# Shaping a minibinder against Pcc1

The target is the transcription factor Pcc1 from Acidilobus.

Target sequence, possibly a single domain: MIEVRVEVGDPATSASVVDSLNVDNKLTPKGVTATCQQEGSLVICKVRVKECDDPRRVLTARNTIDDLLINLRASLASIRALKGSEG

Starting binder sequence: SLKEAMVEFVLSIVEKAEELPNHEVTLPAVPPGLLRKLRRARQSGDEAETDKILQEIAKQAMKALAKAQ

Predicted starting complex, target first:
């Protein structure tokens, strides 16, 4: 189980990021599950990869985690841009 | 090979996570301090140390997978 924890600075931001990521997490490939949750101002994403005894499955898991991290960064950047503009 | 795939897996996670503020990454059976040493070696440009740490992380991850089987 892989865990990524990101301190985003406030609970409203962490909640928005988590909601955004969980929409995409429903589309994970077979053998990979991703769930994100907030704990105050933390975003905590847990990724479970089953049957990592095949290099092809390891590479599939890599792509899934790469997508999660890209989406997390994008969601955080979008939310912070809105906060800066008071939009 | 499985080991090579695991090395690429770990490296990709670390590279992508470095773009995030105030983050921590946890891998199964891999001490968090080892992951931080990897990040520091990468930032200093020490390719030999980076590769050495990556091989150790991949070895520990594969060992955890084998134990779970």
């Amino acid at each position: 189980m892989i865990e990524v924890r990101v301190e985003v600075g406030d609970p409203a931001t962490s909640a928005s990021v988590v909601d955004s990521l969980n929409v995409d997490n429903k589309l994970t490939p077979k053998g990979v599950t991703a769930t994100c949750q907030q704990e105050g101002s933390l975003v905590i994403c847990k990724v479970r990869v089953k049957e990592c005894d095949d290099p092809r499955r390891v590479l599939t898991a890599r792509n899934t985690i790469d997508d999660l991290l890209i989406n997390l960064r994008a969601s955080l950047a979008s939310i912070r841009a809105l906060k800066g503009s008071e939009g | 090979s499985l080991k090579e795939a695991m090395v690429e897996f770990v490296l990709s996670i670390v590279e992508k996570a470095e773009e995030l503020p105030n983050h921590e990454v946890t891998l199964p059976a891999v001490p968090p301090g080892l992951l931080r040493k990897l990040r520091r070696a990468r930032q200093s440009g020490d390719e030999a140390e980076t590769d050495k740490i990556l091989q150790e992380i991949a070895k520990q991850a594969m060992k955890a997978l084998a134990k779970a089987q």

All structures and changes in binding described here are computational predictions, not experimental observations.

## The first helix and the loop beyond it

Step 1 makes two binder mutations, F9→M and A66→I. F9, in the first helix, lies against target I2, V58, A61, R62 and I65, while A66, in the third, has no lasting contact. The pair is superior by the score and becomes the baseline, the design that subsequent mutations build on. M9 keeps target I2, V58 and R62, and I66 reaches target D53. Either methionine's flexibility or the added contact could be responsible.

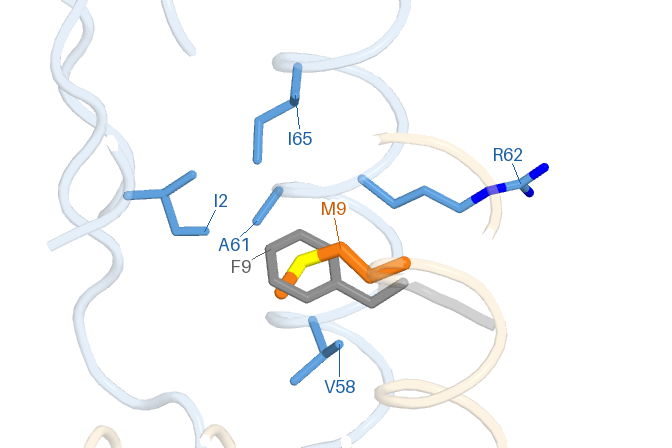
F9→M beside target I2, V58, A61, R62 and I65, with the old side chain gray, the new one orange and target residues blue. Dashes in these pictures mark polar contacts in a single prediction; some don't hold up in repeat predictions, and the text doesn't count them.

Step 2 tries K16→Y, replacing a first-helix lysine that touches target D66, L69 and I70. By the score it is inferior, so K16 stays. Tyrosine keeps those neighbors and adds target R73, but probably pays for removing a positive charge beside the acidic D66.

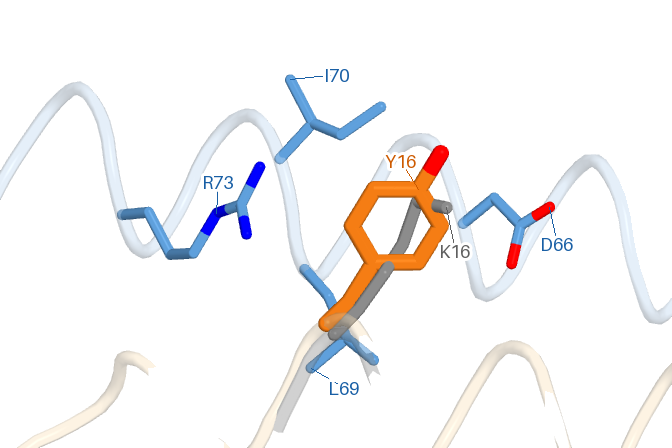
K16→Y with target D66, L69, I70 and R73.

In step 3, L20→F alters a loop residue resting on target V6, L72 and R73. This proves superior by the score and is kept. The ring meets the same three residues and may fill the largely nonpolar space between them better.

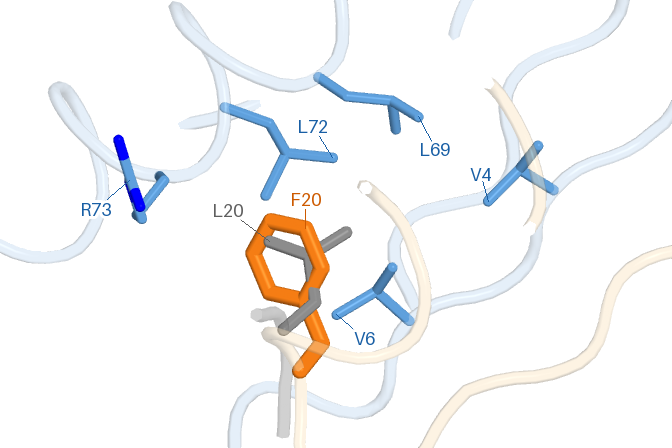
L20→F among target V4, V6, L69, L72 and R73.

Step 4 combines S12→T, K16→R and T26→K. S12 touches target R62 and hydrogen-bonds to D66, K16 lies on target L69 and I70, and T26, in the binder's strand, pairs its backbone with target E3. Superior by the score, the trio joins the baseline. T12 trades its hydrogen bond for packing, while R16 and K26 form salt bridges with target D66 and E3 respectively. Charge pairing may help, although K26 also nears the positive target R5 and no mutation is isolated.

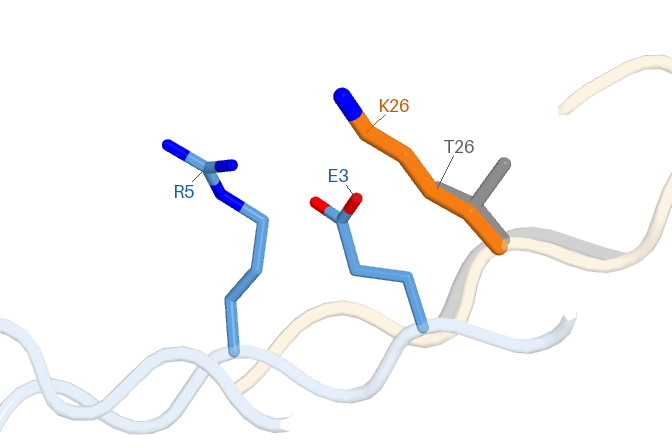
T26→K with target E3 and R5.

## Around the target's N-terminus and C52 loop

Step 5 brings M6→F, L27→I, P28→Q and L65→F, whose old side chains touch target V58, I2, M1 and C52 respectively. The result is superior by the score, and all four carry forward. F6 stays on target V58, while I27 only grazes target M1. Q28 gains a backbone hydrogen bond with that M1, and F65 spans target M1, I2 and C52. Proline lacks a backbone NH, so replacing it plausibly extends the strand pairing, though the larger ring at 65 may also contribute.

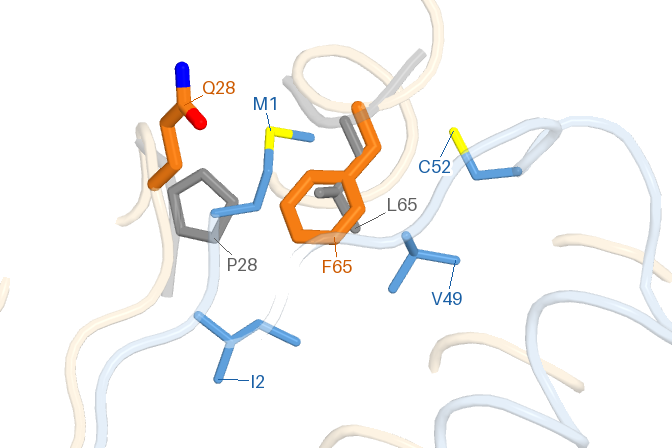
L65→F and P28→Q with target M1, I2, V49 and C52.

Step 6 applies I13→A, E15→K and Q69→M. I13 touches target I2 and I65, E15 has no stable partner, and the terminal Q69 hydrogen-bonds to the backbone of target E51 and C52. By the score this set is superior, and it is adopted. A13 makes only faint contact, K15 stays free, and M69 lies along target E51, C52 and D53. The binder's K26 loses its salt bridge. These contacts offer no clear explanation for the gain.

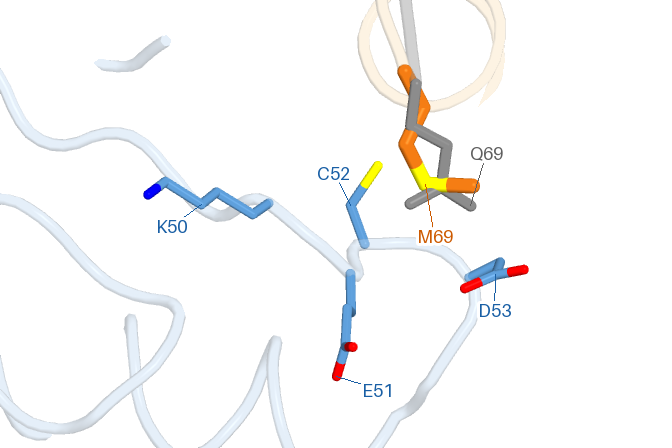
Q69→M beside target K50, E51, C52 and D53.

Step 7 tests K3→L, Q28→E and I66→L. K3 makes no regular contact, Q28 hydrogen-bonds to target M1, and I66 now just brushes target C52. The variant is comparable by the score, so the baseline stands. L3 stays free, E28 keeps the backbone pairing but loses another hydrogen bond, and L66 meets target C52 and D53. Small gains and losses may cancel.

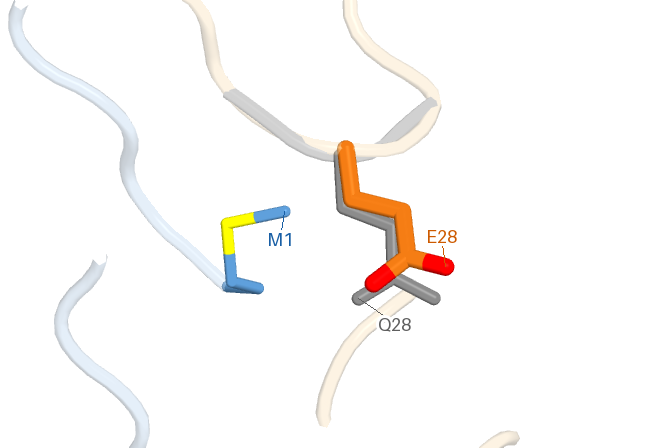
Q28→E next to target M1.

Step 8 pairs L2→Y with F65→I. L2 sits on target D53 and P55, and F65 covers target M1, V49 and C52. Far inferior by the score, the pair is dropped. Y2 adds target C52 and D54, whereas I65 retains only C52. Lost aromatic packing is a plausible cause, but tyrosine may also fit poorly against this acidic loop.

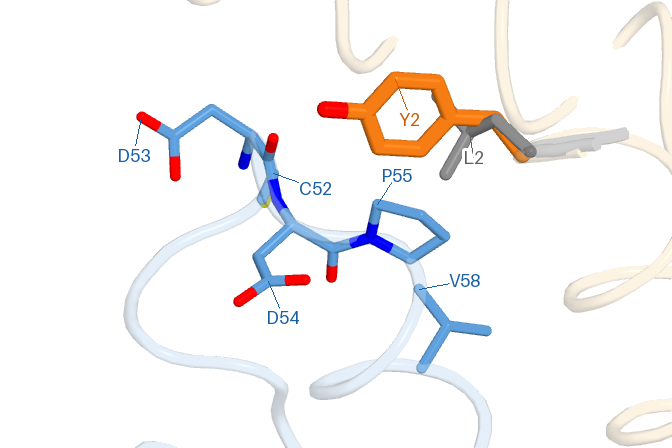
L2→Y with target C52, D53, D54, P55 and V58.

## The binder's strand and C-terminus

Step 9 makes H23→Y, at a strand position that only skims target R5 and V6. It comes out about level by the score, and H23 remains. Tyrosine's contact is equally faint, suggesting that this side chain contributes little.

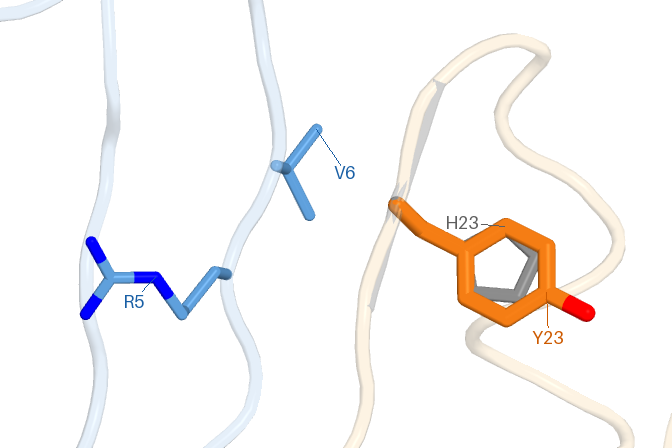
H23→Y near target R5 and V6.

Step 10 introduces N22→R and M69→Y. N22, just before the strand, touches target E7 and pairs with its backbone; M69 rests on target E51, C52 and D53. The design is inferior by the score and is set aside. R22 preserves its contacts without gaining a salt bridge, and Y69 loses target D53. Either larger side chain may add bulk without a useful interaction.

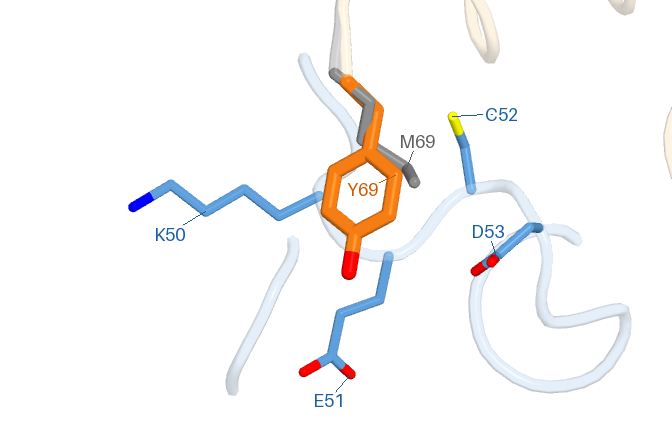
M69→Y beside target K50, E51, C52 and D53.

In step 11, M69→Q restores the original residue where methionine meets target E51, C52 and D53. The two designs are comparable by the score, and M69 stays. Glutamine again hydrogen-bonds to the loop's backbone, apparently a fair exchange for packing. This suggests that Q69→M alone does not explain step 6.

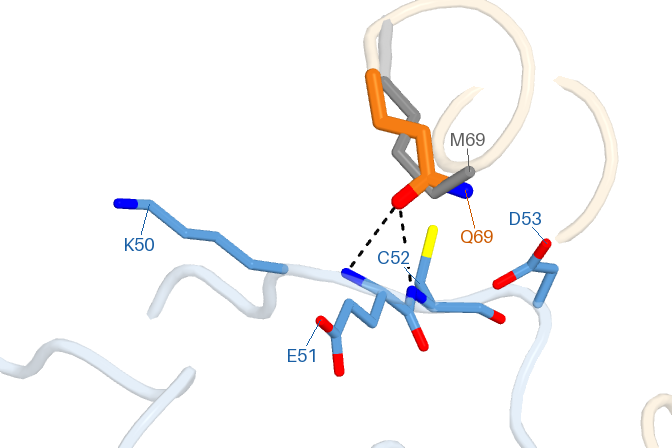
M69→Q beside target K50, E51, C52 and D53.

Step 12 combines E19→W and V25→E. E19 forms a salt bridge with target R73, while V25 lightly touches target I2, E3 and V4. By the score the variant is far inferior, and it is discarded. Its placement on the target is too uncertain to read contacts from. Removing the salt bridge or putting a charge near nonpolar strand residues could each be harmful.

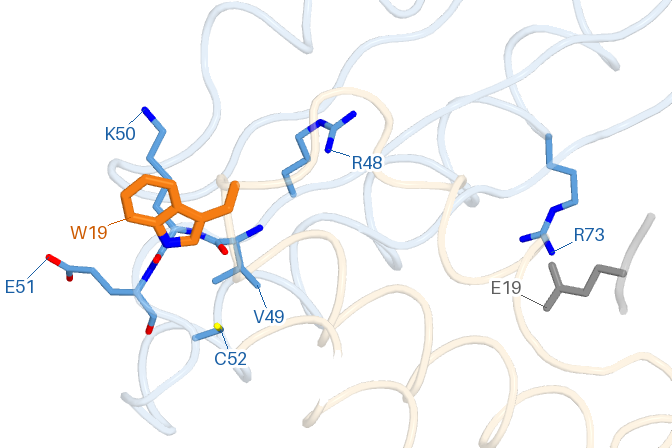
E19→W, with the variant laid onto the earlier design's pose, showing target R48, V49, K50, E51, C52 and R73.

## The helical face and the paired strands

Step 13 makes E8→Q, T12→Q and Q28→F. E8 forms a salt bridge with target R62, T12 touches target R62 and D66, and Q28 hydrogen-bonds to target M1. This set is far inferior by the score and is not kept. Q12 gains a hydrogen bond to target D66, but Q8 loses the salt bridge and F28 the bonds to M1. Those losses probably outweigh the gain.

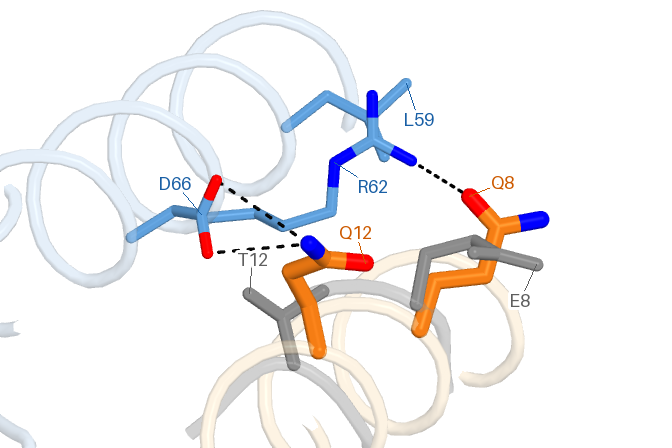
T12→Q and E8→Q with target L59, R62 and D66.

Step 14 tries A5→K, F6→Y, E19→N and N22→D. A5 nestles against target P55, V58 and L59, while F6, E19 and N22 engage target V58, R73 and E7 respectively. The outcome is far inferior by the score, leaving the baseline unchanged. The binder shifts: N19 cannot keep the salt bridge, D22 forms one with target R80, and backbone pairing with target E3, R5 and E7 disappears. K5 touches only target V58, and Y6 moves to target I2. The unpaired strand is a likely cost, whichever mutation triggers it.

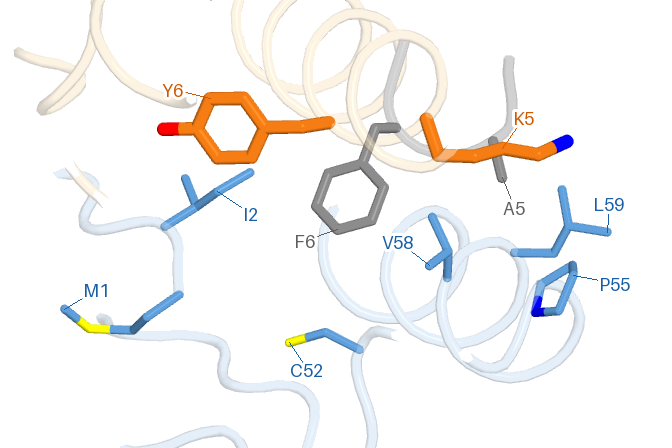
A5→K and F6→Y with target M1, I2, C52, P55, V58 and L59.

Step 15 pairs M9→Y with I27→V. M9 contacts target I2, V58, R62 and I65, and I27 now rests on target I2. By the score this is roughly a tie, and neither is adopted. Y9 adds target A61 and a hydrogen bond to the target's V47 backbone, while V27 keeps its contact. The cost of burying a hydroxyl may offset the new bond.

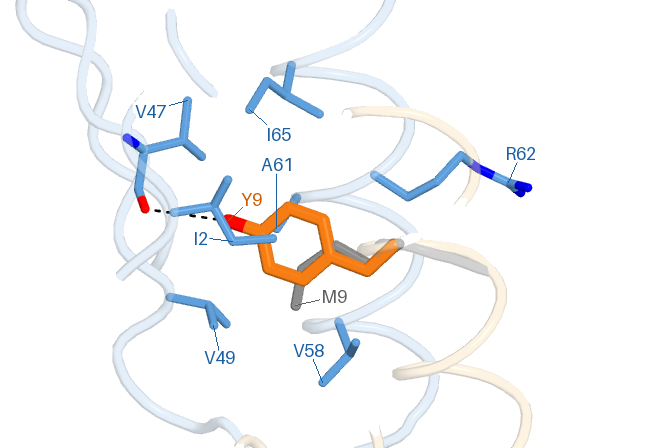
M9→Y among target I2, V47, V49, V58, A61, R62 and I65.

Step 16 tests K26→I, where lysine pairs with the backbone of target E3 and touches both E3 and R5. The result is comparable by the score, so K26 remains. Isoleucine gives up both packing and like-charge proximity with target R5 but keeps the backbone bond, which seems to matter more than the side chain.

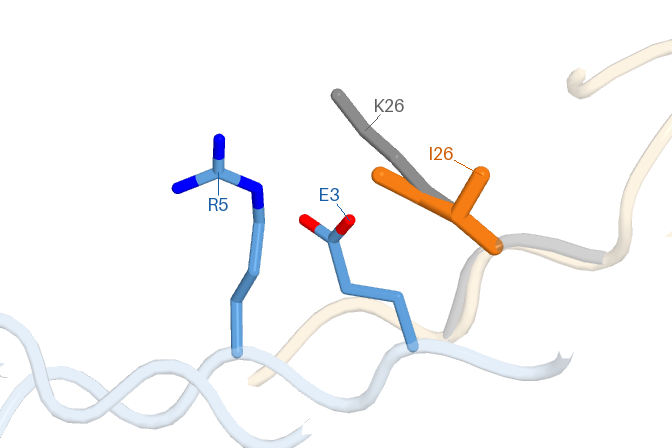
K26→I with target E3 and R5.

Step 17 applies F6→Y, N22→D, F65→Y and M69→I. F6 touches target V58, N22 pairs with target E7, and F65 and M69 cover the area around target C52. Far inferior by the score, the variant is rejected. Y6 makes only glancing contact, and Y65 and I69 disengage. D22 again bridges to target R80 as the pairing with target E3, R5 and E7 is lost. Aspartate may pull the strand away, but both variants containing it also carry F6→Y.

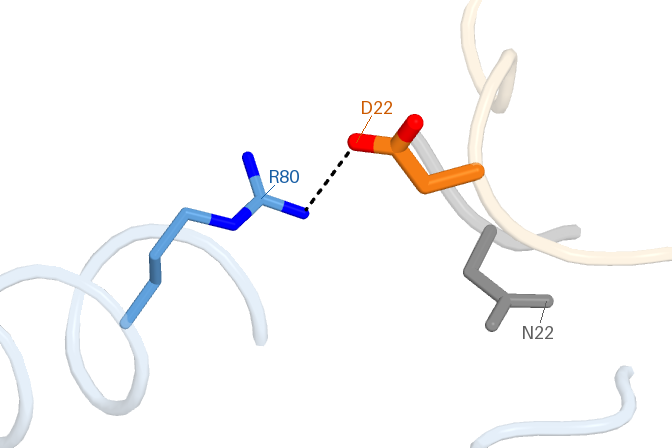
N22→D and target R80, with the old binder laid onto the new pose.

## The whole interface

The best design is the baseline from step 6, far superior to the start by the score and with a confidently predicted interface.

Its sequence: SLKEAFVEMVLTAVKRAEEFPNHEVKIQAVPPGLLRKLRRARQSGDEAETDKILQEIAKQAMKAFIKAM

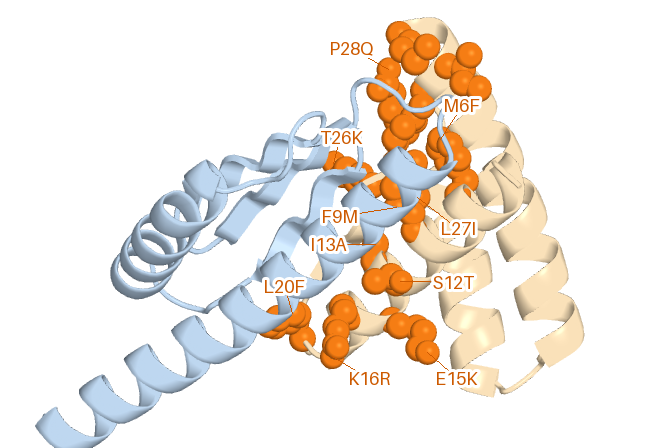
The final complex, with the target pale blue, the binder pale orange and side chains that differ from the start as orange spheres.

The predictions favor a binder whose backbone at positions 22, 24, 26 and 28 pairs with target E7, R5, E3 and M1. Alongside, they favor nonpolar packing around target V58 from a small residue at 5 and larger ones at 6 and 9. Phenylalanine suits position 20, by target V6 and L72, and probably 65, by target M1 and C52. The binder's E8, R16 and E19 supply charges opposite to target R62, D66 and R73.

Binder positions 23 and 26 tolerate the replacements tried, and 69 accepts methionine or glutamine. The predictions disfavor tyrosine at 16. On the less certain evidence of combined mutations, they also disfavor removing the acids at 8 and 19, placing a charge at 5 or 25, putting aspartate at 22, and replacing F65 with isoleucine or tyrosine.